The target is a YlbF family regulator from Bacillota.

Target sequence: MKKMTIIEKAHELGEMIKASKEMEALSLAEKVQQEDSDAQQLIADFNIKRLNLAREIQGGKISEEEAIKKNNEAFSEMVEKSESIKKYVEAKKQFDNLVNSVNNVINIYIMGEQQGCTHNCSTCGGCH

Starting binder sequence: SPSSDRIFEAGKDFVLDFIKEMSKSNRSPSSRKRLRPVIRFFLASFKQNFGFSDSEIDRLRRQVRDFMRSLQ

The two are predicted to dock like this:
């Protein structure tokens, strides 16, 4: 058969993602972070803070929303202190953007919908 | 992908280890339901800090739910 099946096309897509620069950058950044002992200590310290926040939620000392705010502040502080953590977070974001773009394209055909205009319809040629 | 799956699995393992530890001190089914806001906190943390997609969060939520049921 000359025509590729859906499954064969899915394999081809998977190989392209596996070979992507985004995958390579994420794999490298993960390796660098895992070999960075200062980064590993910062991550361990951050995870202890998350555990304490989780215990405070269960004990009724803070709300879920307050814990999320404190978690985000602690995460930002951790990222600022470590270049290898920062590069990992950046590489993860770029890889996730790639995967989300692929999923969005697939979802166009599955959902059968077009994205509408942004909130500023005066700048787009047709709001739907 | 191997790297994306490894990151997801590490996050899953962290959450499941925490739930296992807390379940030792919260043995009844009703006391285990008090873990729900804690689980939501962890899921929000992963989405916000690590950029887990909605599908990754849904997968993690299901795995946590199944694990919680296995402790009953």
């Amino acid at each position: 058969m000359k025509k590729m099946t859906i499954i064969e096309k899915a394999h081809e897509l998977g190989e392209m993602i596996k070979a992507s620069k985004e995958m390579e950058a994420l794999s490298l950044a993960e390796k660098v972070q895992q070999e960075d002992s200062d980064a590993q200590q910062l991550i361990a310290d951050f995870n202890i803070k998350r555990l304490n926040l989780a215990r405070e939620i269960q004990g009724g000392k803070i709300s879920e929303e307050e814990a999320i705010k404190k978690n985000n502040e602690a995460f930002s502080e951790m990222v600022e202190k470590s270049e290898s953590i920062k590069k990992y977070v950046e590489a993860k974001k770029q890889f996730d953007n790639l995967v989300n773009s692929v999923n969005n394209v697939i979802n166009i055909y599955i959902m059968g919908e077009q994205q509408g205009c942004t909130h500023n319809c005066s700048t787009c040629g047709g709001c739907h | 992908s191997p790297s994306s799956d490894r990151i997801f699995e590490a996050g899953k393992d962290f959450v499941l280890d925490f739930i296992k530890e807390m379940s030792k001190s919260n043995r009844s089914p009703s006391s285990r339901k008090r873990l729900r806001p804690v689980i939501r906190f962890f899921l929000a943390s992963f989405k916000q800090n690590f950029g887990f997609s909605d599908s990754e969060i849904d997968r993690l939520r299901r795995q946590v739910r199944d694990f919680m049921r296995s402790l009953q």

All structures and binding outcomes described here were predicted by computation, and none was measured.

The first mutant was S45P, in the binder's second helix, where the serine had hydrogen-bonded to the target's R50 and N71. Computed binding went down, and the starting design was kept. The mutant could not be placed reliably on the target. Proline has neither a hydroxyl nor a backbone NH, so it probably removed the polar contacts and disturbed the helix as well.

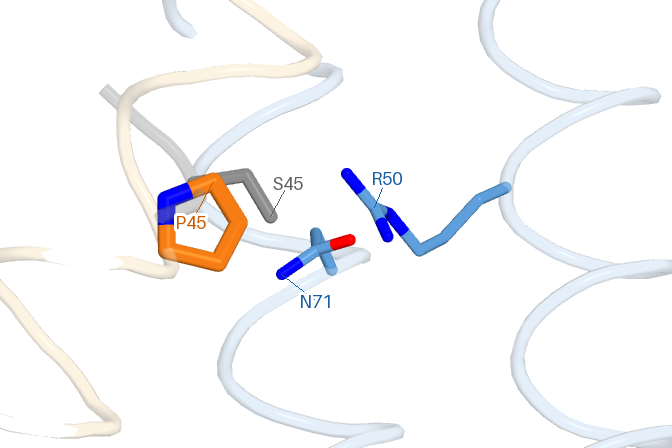
S45P is shown near R50 and N71, with the old side chain in gray, the new one in orange and the target's residues in blue. The close-ups each come from a single predicted structure, whose polar contacts are dashed; the discussion ignores those that don't recur across predictions.

One turn along, N49F replaced an asparagine that hydrogen-bonded to the target's N71 and N72 and lay against F75. The replacement was expected to reduce affinity and was dropped. Again no dependable pose emerged. A rigid ring with no hydrogen-bonding groups may have been a poor partner for the target's amides.

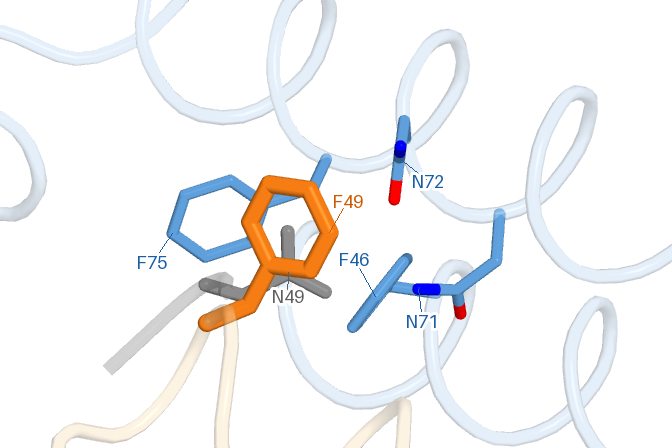
N49F is shown with target residues F46, N71, N72 and F75.

F14E+S45T+N49M changed both of those positions along with F14, which rested on the target's N47 and L51 from the first helix. The modelled interface improved, making this the best design so far. E14 still touched L51, T45 sat against N71, and M49 reached the target's F46, R50 and F75. The binder's F42 gained L51, while its F50 left F75. Close packing may have made up for the lost hydrogen bonds, but no single replacement could be credited.

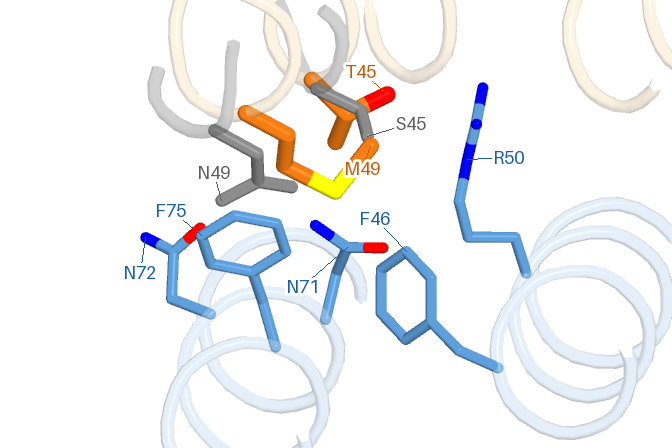
N49M and S45T are shown with target residues F46, R50, N71, N72 and F75.

Next came F8L+A44W. The binder's F8 had no consistent target contact, and A44 only grazed I68. Computed binding fell, and neither replacement was retained. L8 brushed Y88 and W44 lay against I68 and N72, but the binder's F41 lost A54, and M49 lost the target's F46 and R50. Despite some new contacts elsewhere, the large indole may have crowded its neighbors out of place.

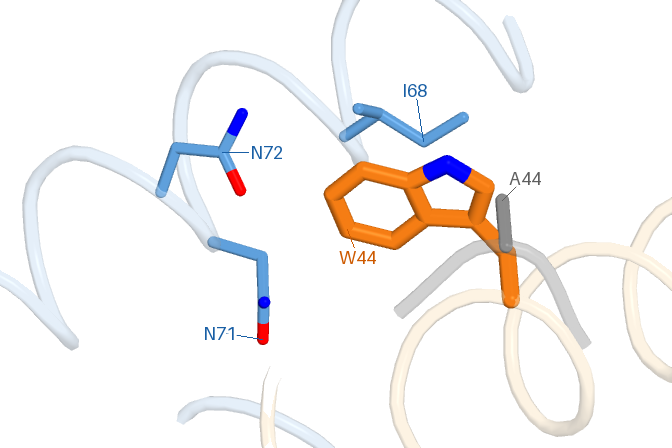
A44W is shown with target residues I68, N71 and N72.

F50Y added a hydroxyl to a binder ring that made only glancing contact with the target's K92. It was expected to enhance affinity and joined the best design so far. The tyrosine lightly touched the target's R50 instead. A more polar ring could suit an arginine neighbor, although so faint a contact did not explain the gain.

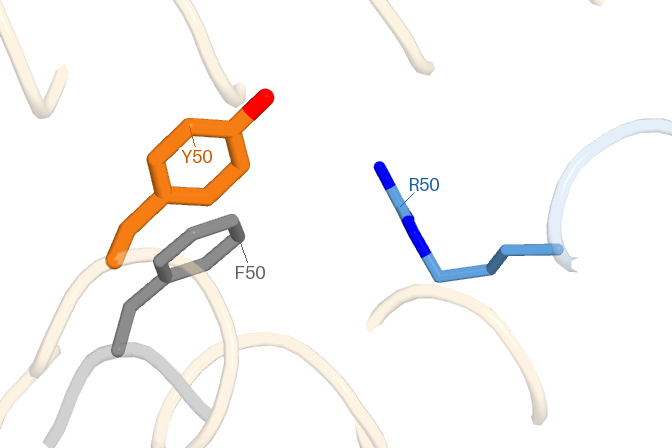
F50Y is shown beside the target's R50, with the old binder laid onto the new pose.

R34P+P37E+F41Y altered the second helix. There R34 hydrogen-bonded to the backbone of the target's Q58, P37 rested on I57, and F41 nestled among R50, L53, A54, I57, A67, I68 and N71. The modelled interface deteriorated, and the mutant was set aside. Y41 kept those neighbors and added a hydrogen bond to the R50 backbone, but P34 only skimmed I57 and Q58, and E37 moved to E64. The pose shifted, drawing the binder's L35 and V38 off Q58. The lost grip on I57 and Q58 and the pairing of like charges were both plausible causes.

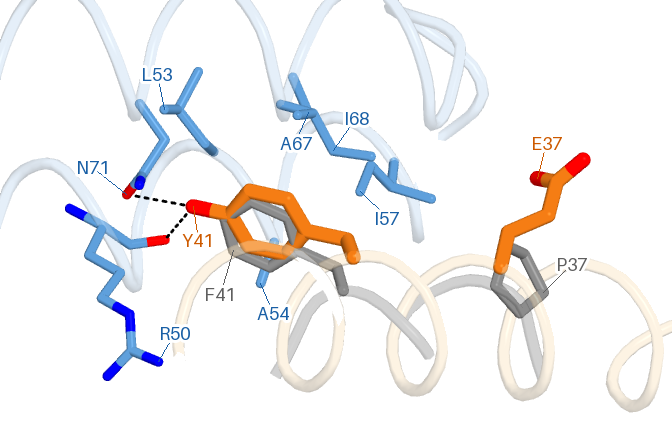
F41Y and P37E are shown with target residues R50, L53, A54, I57, A67, I68 and N71.

M22A+P37A+Q48N shortened the side chains that met the target at Q58 (M22), at I57 (P37), and at N71, N72 and F75 (Q48, with hydrogen bonds to both asparagines). Computed binding was essentially unchanged, so the best design so far stayed in place. All three new residues made only light contact, and the binder's E14 lost a salt bridge it had formed with R50. In the shifted pose, however, the binder's I7 reached I43 and Y88, and its A10 backbone bonded to R50, perhaps offsetting the losses.

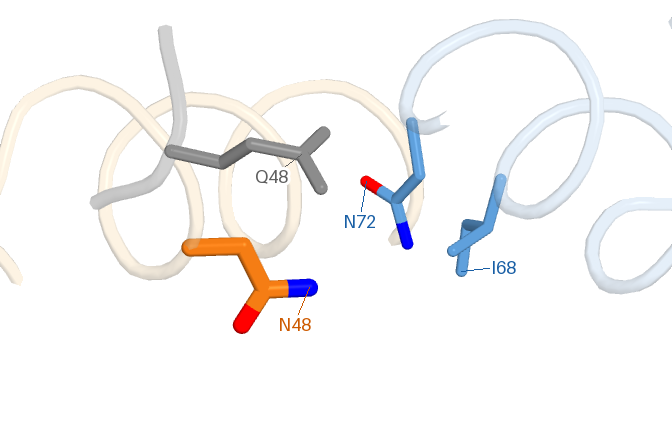
Q48N is shown with target residues I68 and N72, with the old binder laid onto the new pose.

R40S removed a binder arginine that lay against the target's E64 and formed a salt bridge with it. Predicted affinity held about level, and the replacement was not adopted. The serine hydrogen-bonded to E64, suggesting that a neutral donor could stand in for the charge.

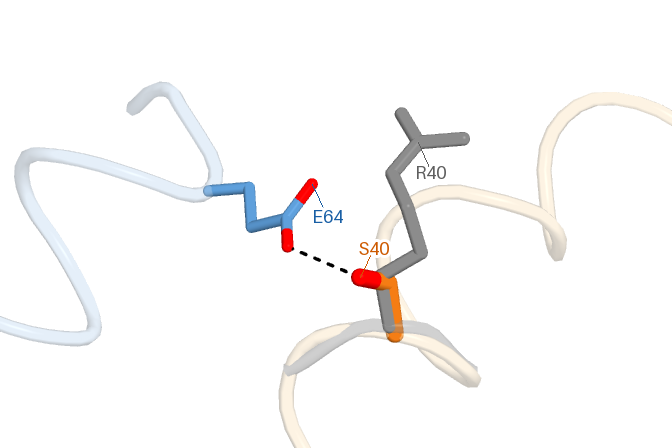
R40S is shown with the target's E64.

R40S+Q48N paired that replacement with the shortening of Q48, the partner of the target's N71, N72 and F75. Computed binding went down, and the pair was discarded. S40 again bonded to E64, whereas N48 merely brushed I68 and N72. Since R40S alone had been neutral, the shorter amide's loss of hydrogen bonds was the likely cost. That cost seemed to depend on context, as the earlier triple mutant had tolerated Q48N.

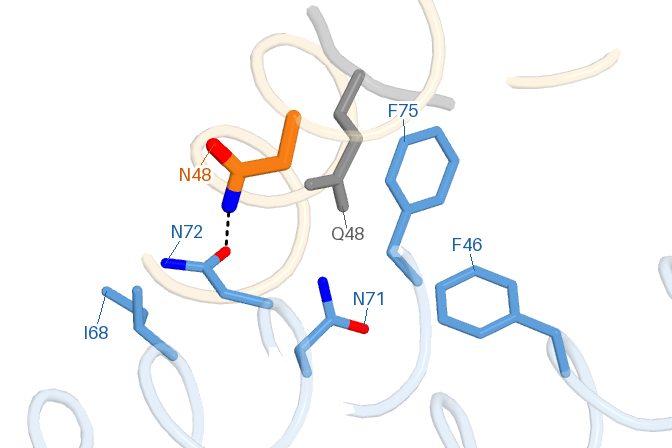
Q48N is shown with target residues F46, I68, N71, N72 and F75.

In M22I, the first-helix methionine that leaned on the target's Q58 became isoleucine. The modelled interface deteriorated, so methionine stayed. I22 still touched Q58, but the pose moved, breaking the salt bridge from the binder's E14 to R50 and the contacts of its Q48 with N71 and F75. As alanine had been tolerated here in combination, the branched shape may have mattered more than the lost length.

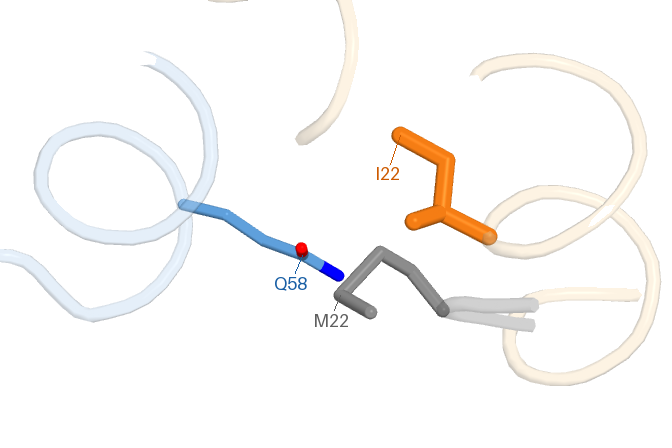
M22I is shown with the target's Q58.

S31A took the hydroxyl from a second-helix serine at the fringe of the target's Q58. The mutant was expected to reduce affinity and was not kept. Alanine made the same slight contact, leaving the decline unexplained by the interface.

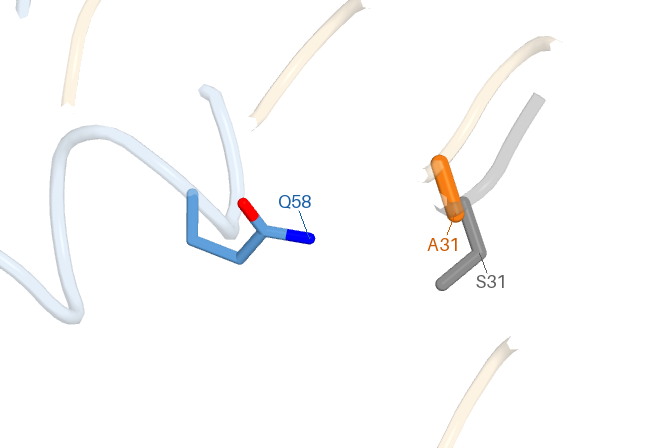
S31A is shown with the target's Q58.

F18I+M49F involved both helices: F18 lay on the target's A54 and R55, and M49 on its F46, N47 and R50. Computed binding dropped sharply, and both were rejected. I18 touched L51 instead, while F49 turned toward I43, F46, F75 and M78. The binder's F41 lost R50, and its F42 lost L51. Phenylalanine at 49 had already fared poorly alone, which pointed to its bulk, though removing the ring at 18 may also have contributed.

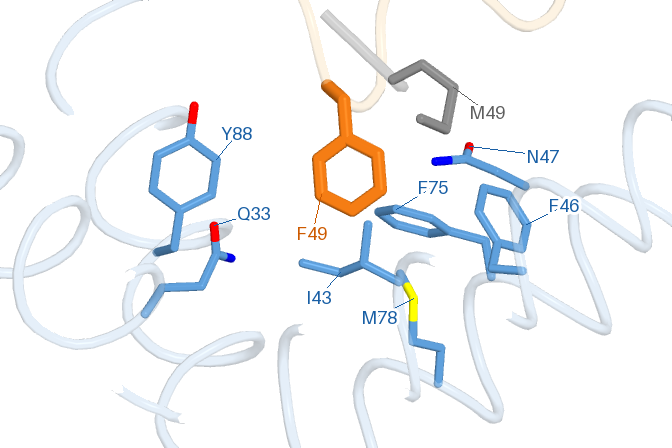
M49F is shown with target residues Q33, I43, F46, N47, F75, M78 and Y88.

V38F+R40N+F46R replaced a valine seated against the target's I57 and Q58, the arginine paired with E64, and a binder phenylalanine that grazed R50. The modelled interface deteriorated severely, and the mutant was abandoned. No reliable pose was found. A ring may not have fitted the valine's space, and the new arginine could have repelled R50, but these effects were not separable.

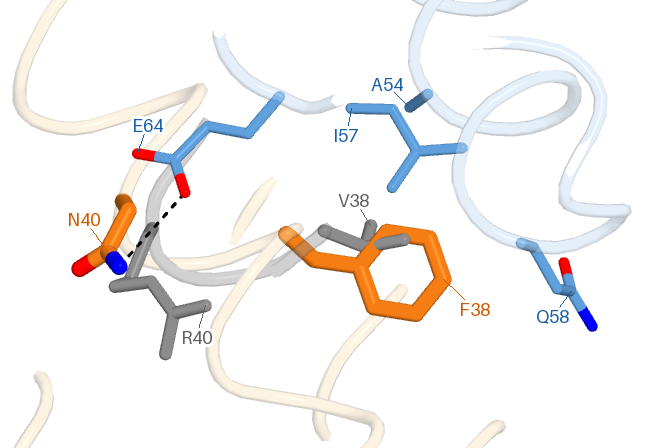
V38F and R40N are shown with target residues A54, I57, Q58 and E64.

In E21D+T45Q, the outgoing glutamate lightly touched the target's R55, and the threonine sat against N71. The pair was expected to reduce affinity greatly and went no further. D21 had no lasting contact. Q45 hydrogen-bonded to R50 and still touched N71, but the pose shifted, the binder's Q48 lost its bond to N71, and M49 left R50. The longer side chain may have won its hydrogen bond by displacing its neighbors.

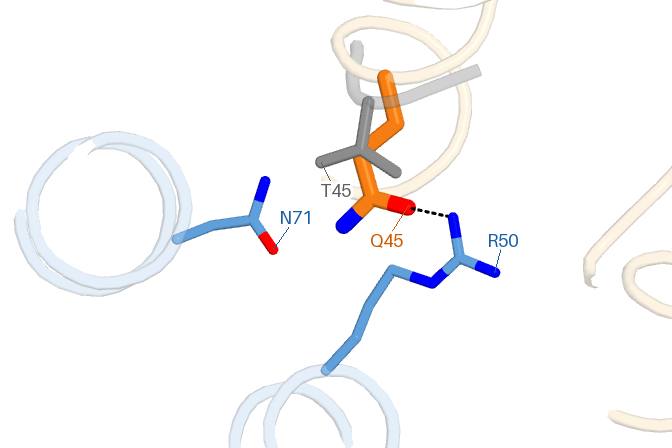
T45Q is shown with target residues R50 and N71.

F18Y+V38F enlarged the binder residues resting on the target's A54 and R55 and on its I57 and Q58, respectively. Computed binding fell steeply, leaving the best design so far as it was. The model could not settle on a bound arrangement. Both mutants containing V38F had now behaved this way, making crowding at 38 the likelier cause, although that replacement was never tested alone.

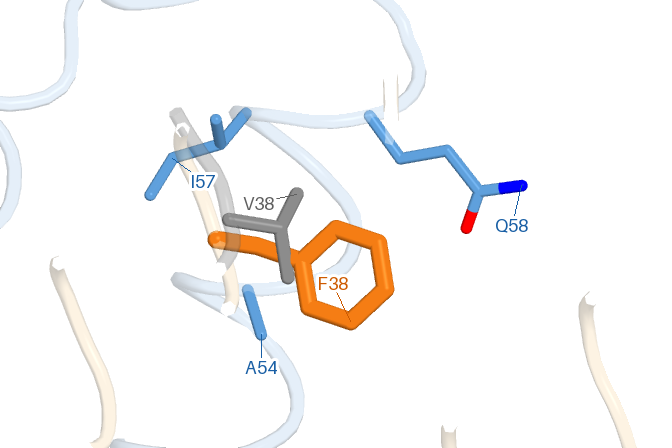
V38F is shown with target residues A54, I57 and Q58.

P37Y+T45Q replaced the proline on the target's I57 and the threonine on N71. Here the modelled interface deteriorated markedly, and neither replacement was kept. Y37 only skimmed I57 and E64. Q45 hydrogen-bonded to R50 and N71, yet the pose shifted, and the binder's E14, L35 and Q48 lost their links to R50, Q58 and N71, respectively. The recurrence suggested that glutamine was too long for position 45, whatever bonds it made.

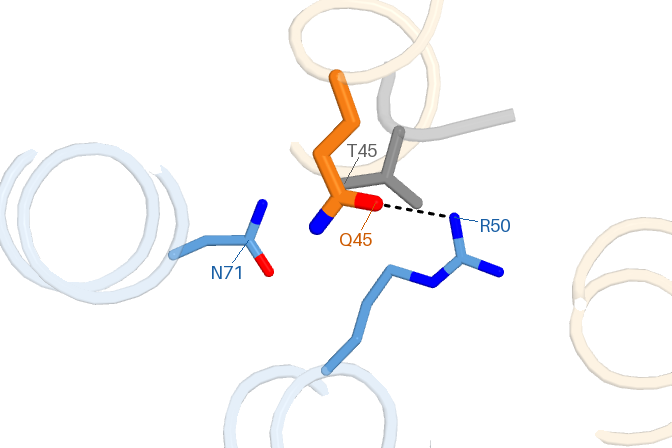
T45Q is shown with target residues R50 and N71.

S3V+M49N changed a serine near the binder's N-terminus that had no stable target contact, and returned position 49, then against the target's F46, N47 and R50, to asparagine. Computed binding went up, and this became the best design so far. V3 lightly touched Y88 and K92. N49 regained its hydrogen bonds to N71 and N72 and its contact with F75, while the binder's Y50 now lay against R50 and hydrogen-bonded to it. Q48 gave up N71 and F75. Positions 49 and 50 may have divided the polar partners more effectively, though a contribution from V3 could not be excluded.

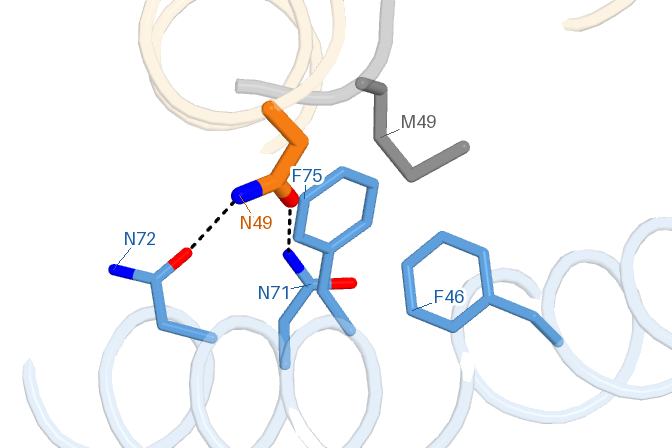
M49N is shown with target residues F46, N71, N72 and F75, with the old binder laid onto the new pose.

P37K put a lysine in place of the binder proline resting on the target's I57. It was expected to reduce affinity substantially, and proline was retained. K37 reached E64 without forming a salt bridge. The binder's E14 lost its salt bridge to R50, Y50 lost its hydrogen bond to R50, and L35 left Q58. Like glutamate and tyrosine before it, lysine apparently could not reproduce the compact fit against I57.

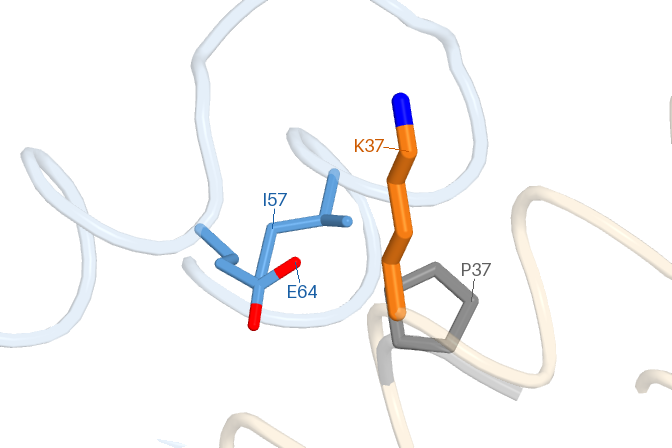
P37K is shown with target residues I57 and E64.

The best design overall was therefore the one produced by S3V+M49N, which differed from the start by S3V+F14E+S45T+F50Y. Its computed binding was far better than the starting design's, and its interface was predicted with confidence.

Final binder sequence: SPVSDRIFEAGKDEVLDFIKEMSKSNRSPSSRKRLRPVIRFFLATFKQNYGFSDSEIDRLRRQVRDFMRSLQ

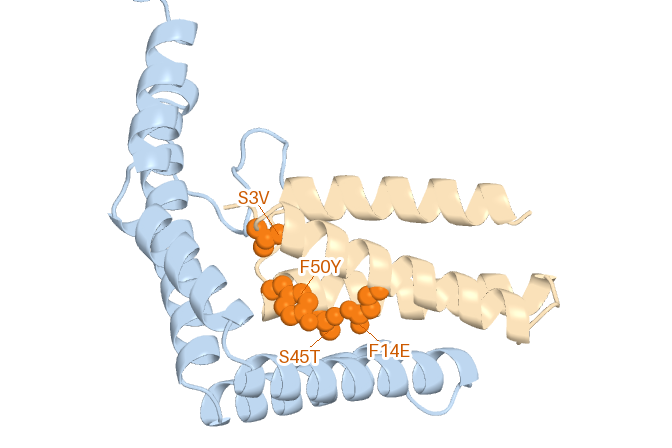
The whole final complex is shown with the target in pale blue, the binder in pale orange and the side chains that differ from the start as orange spheres.

The predictions favored a nonpolar core in which the binder's F41 sat among the target's L53, A54, I57, A67 and I68, flanked by F18 and F42 over A54. Around it they favored compact side chains: P37 and V38 against I57, A44 against I68, and T45 against N71. Binder residues M22, S31, R34 and L35 surrounded the target's Q58 and were best left alone.

The rest of the site favored polar partners. The binder's Q48 and N49 supplied amides to the target's N71 and N72, while E14 offered a negative charge and Y50 a hydroxyl and a ring to its R50. Opposite the target's E64, either arginine or serine served at position 40. The predictions disfavored proline at 45, phenylalanine at 49, isoleucine at 22, alanine at 31 and long side chains at 37. On the evidence of combined replacements, they also disfavored large rings at 38 and 44 and glutamine at 45. A new contact was generally a poor trade when it disturbed the existing ones around the target's R50, Q58 and N71.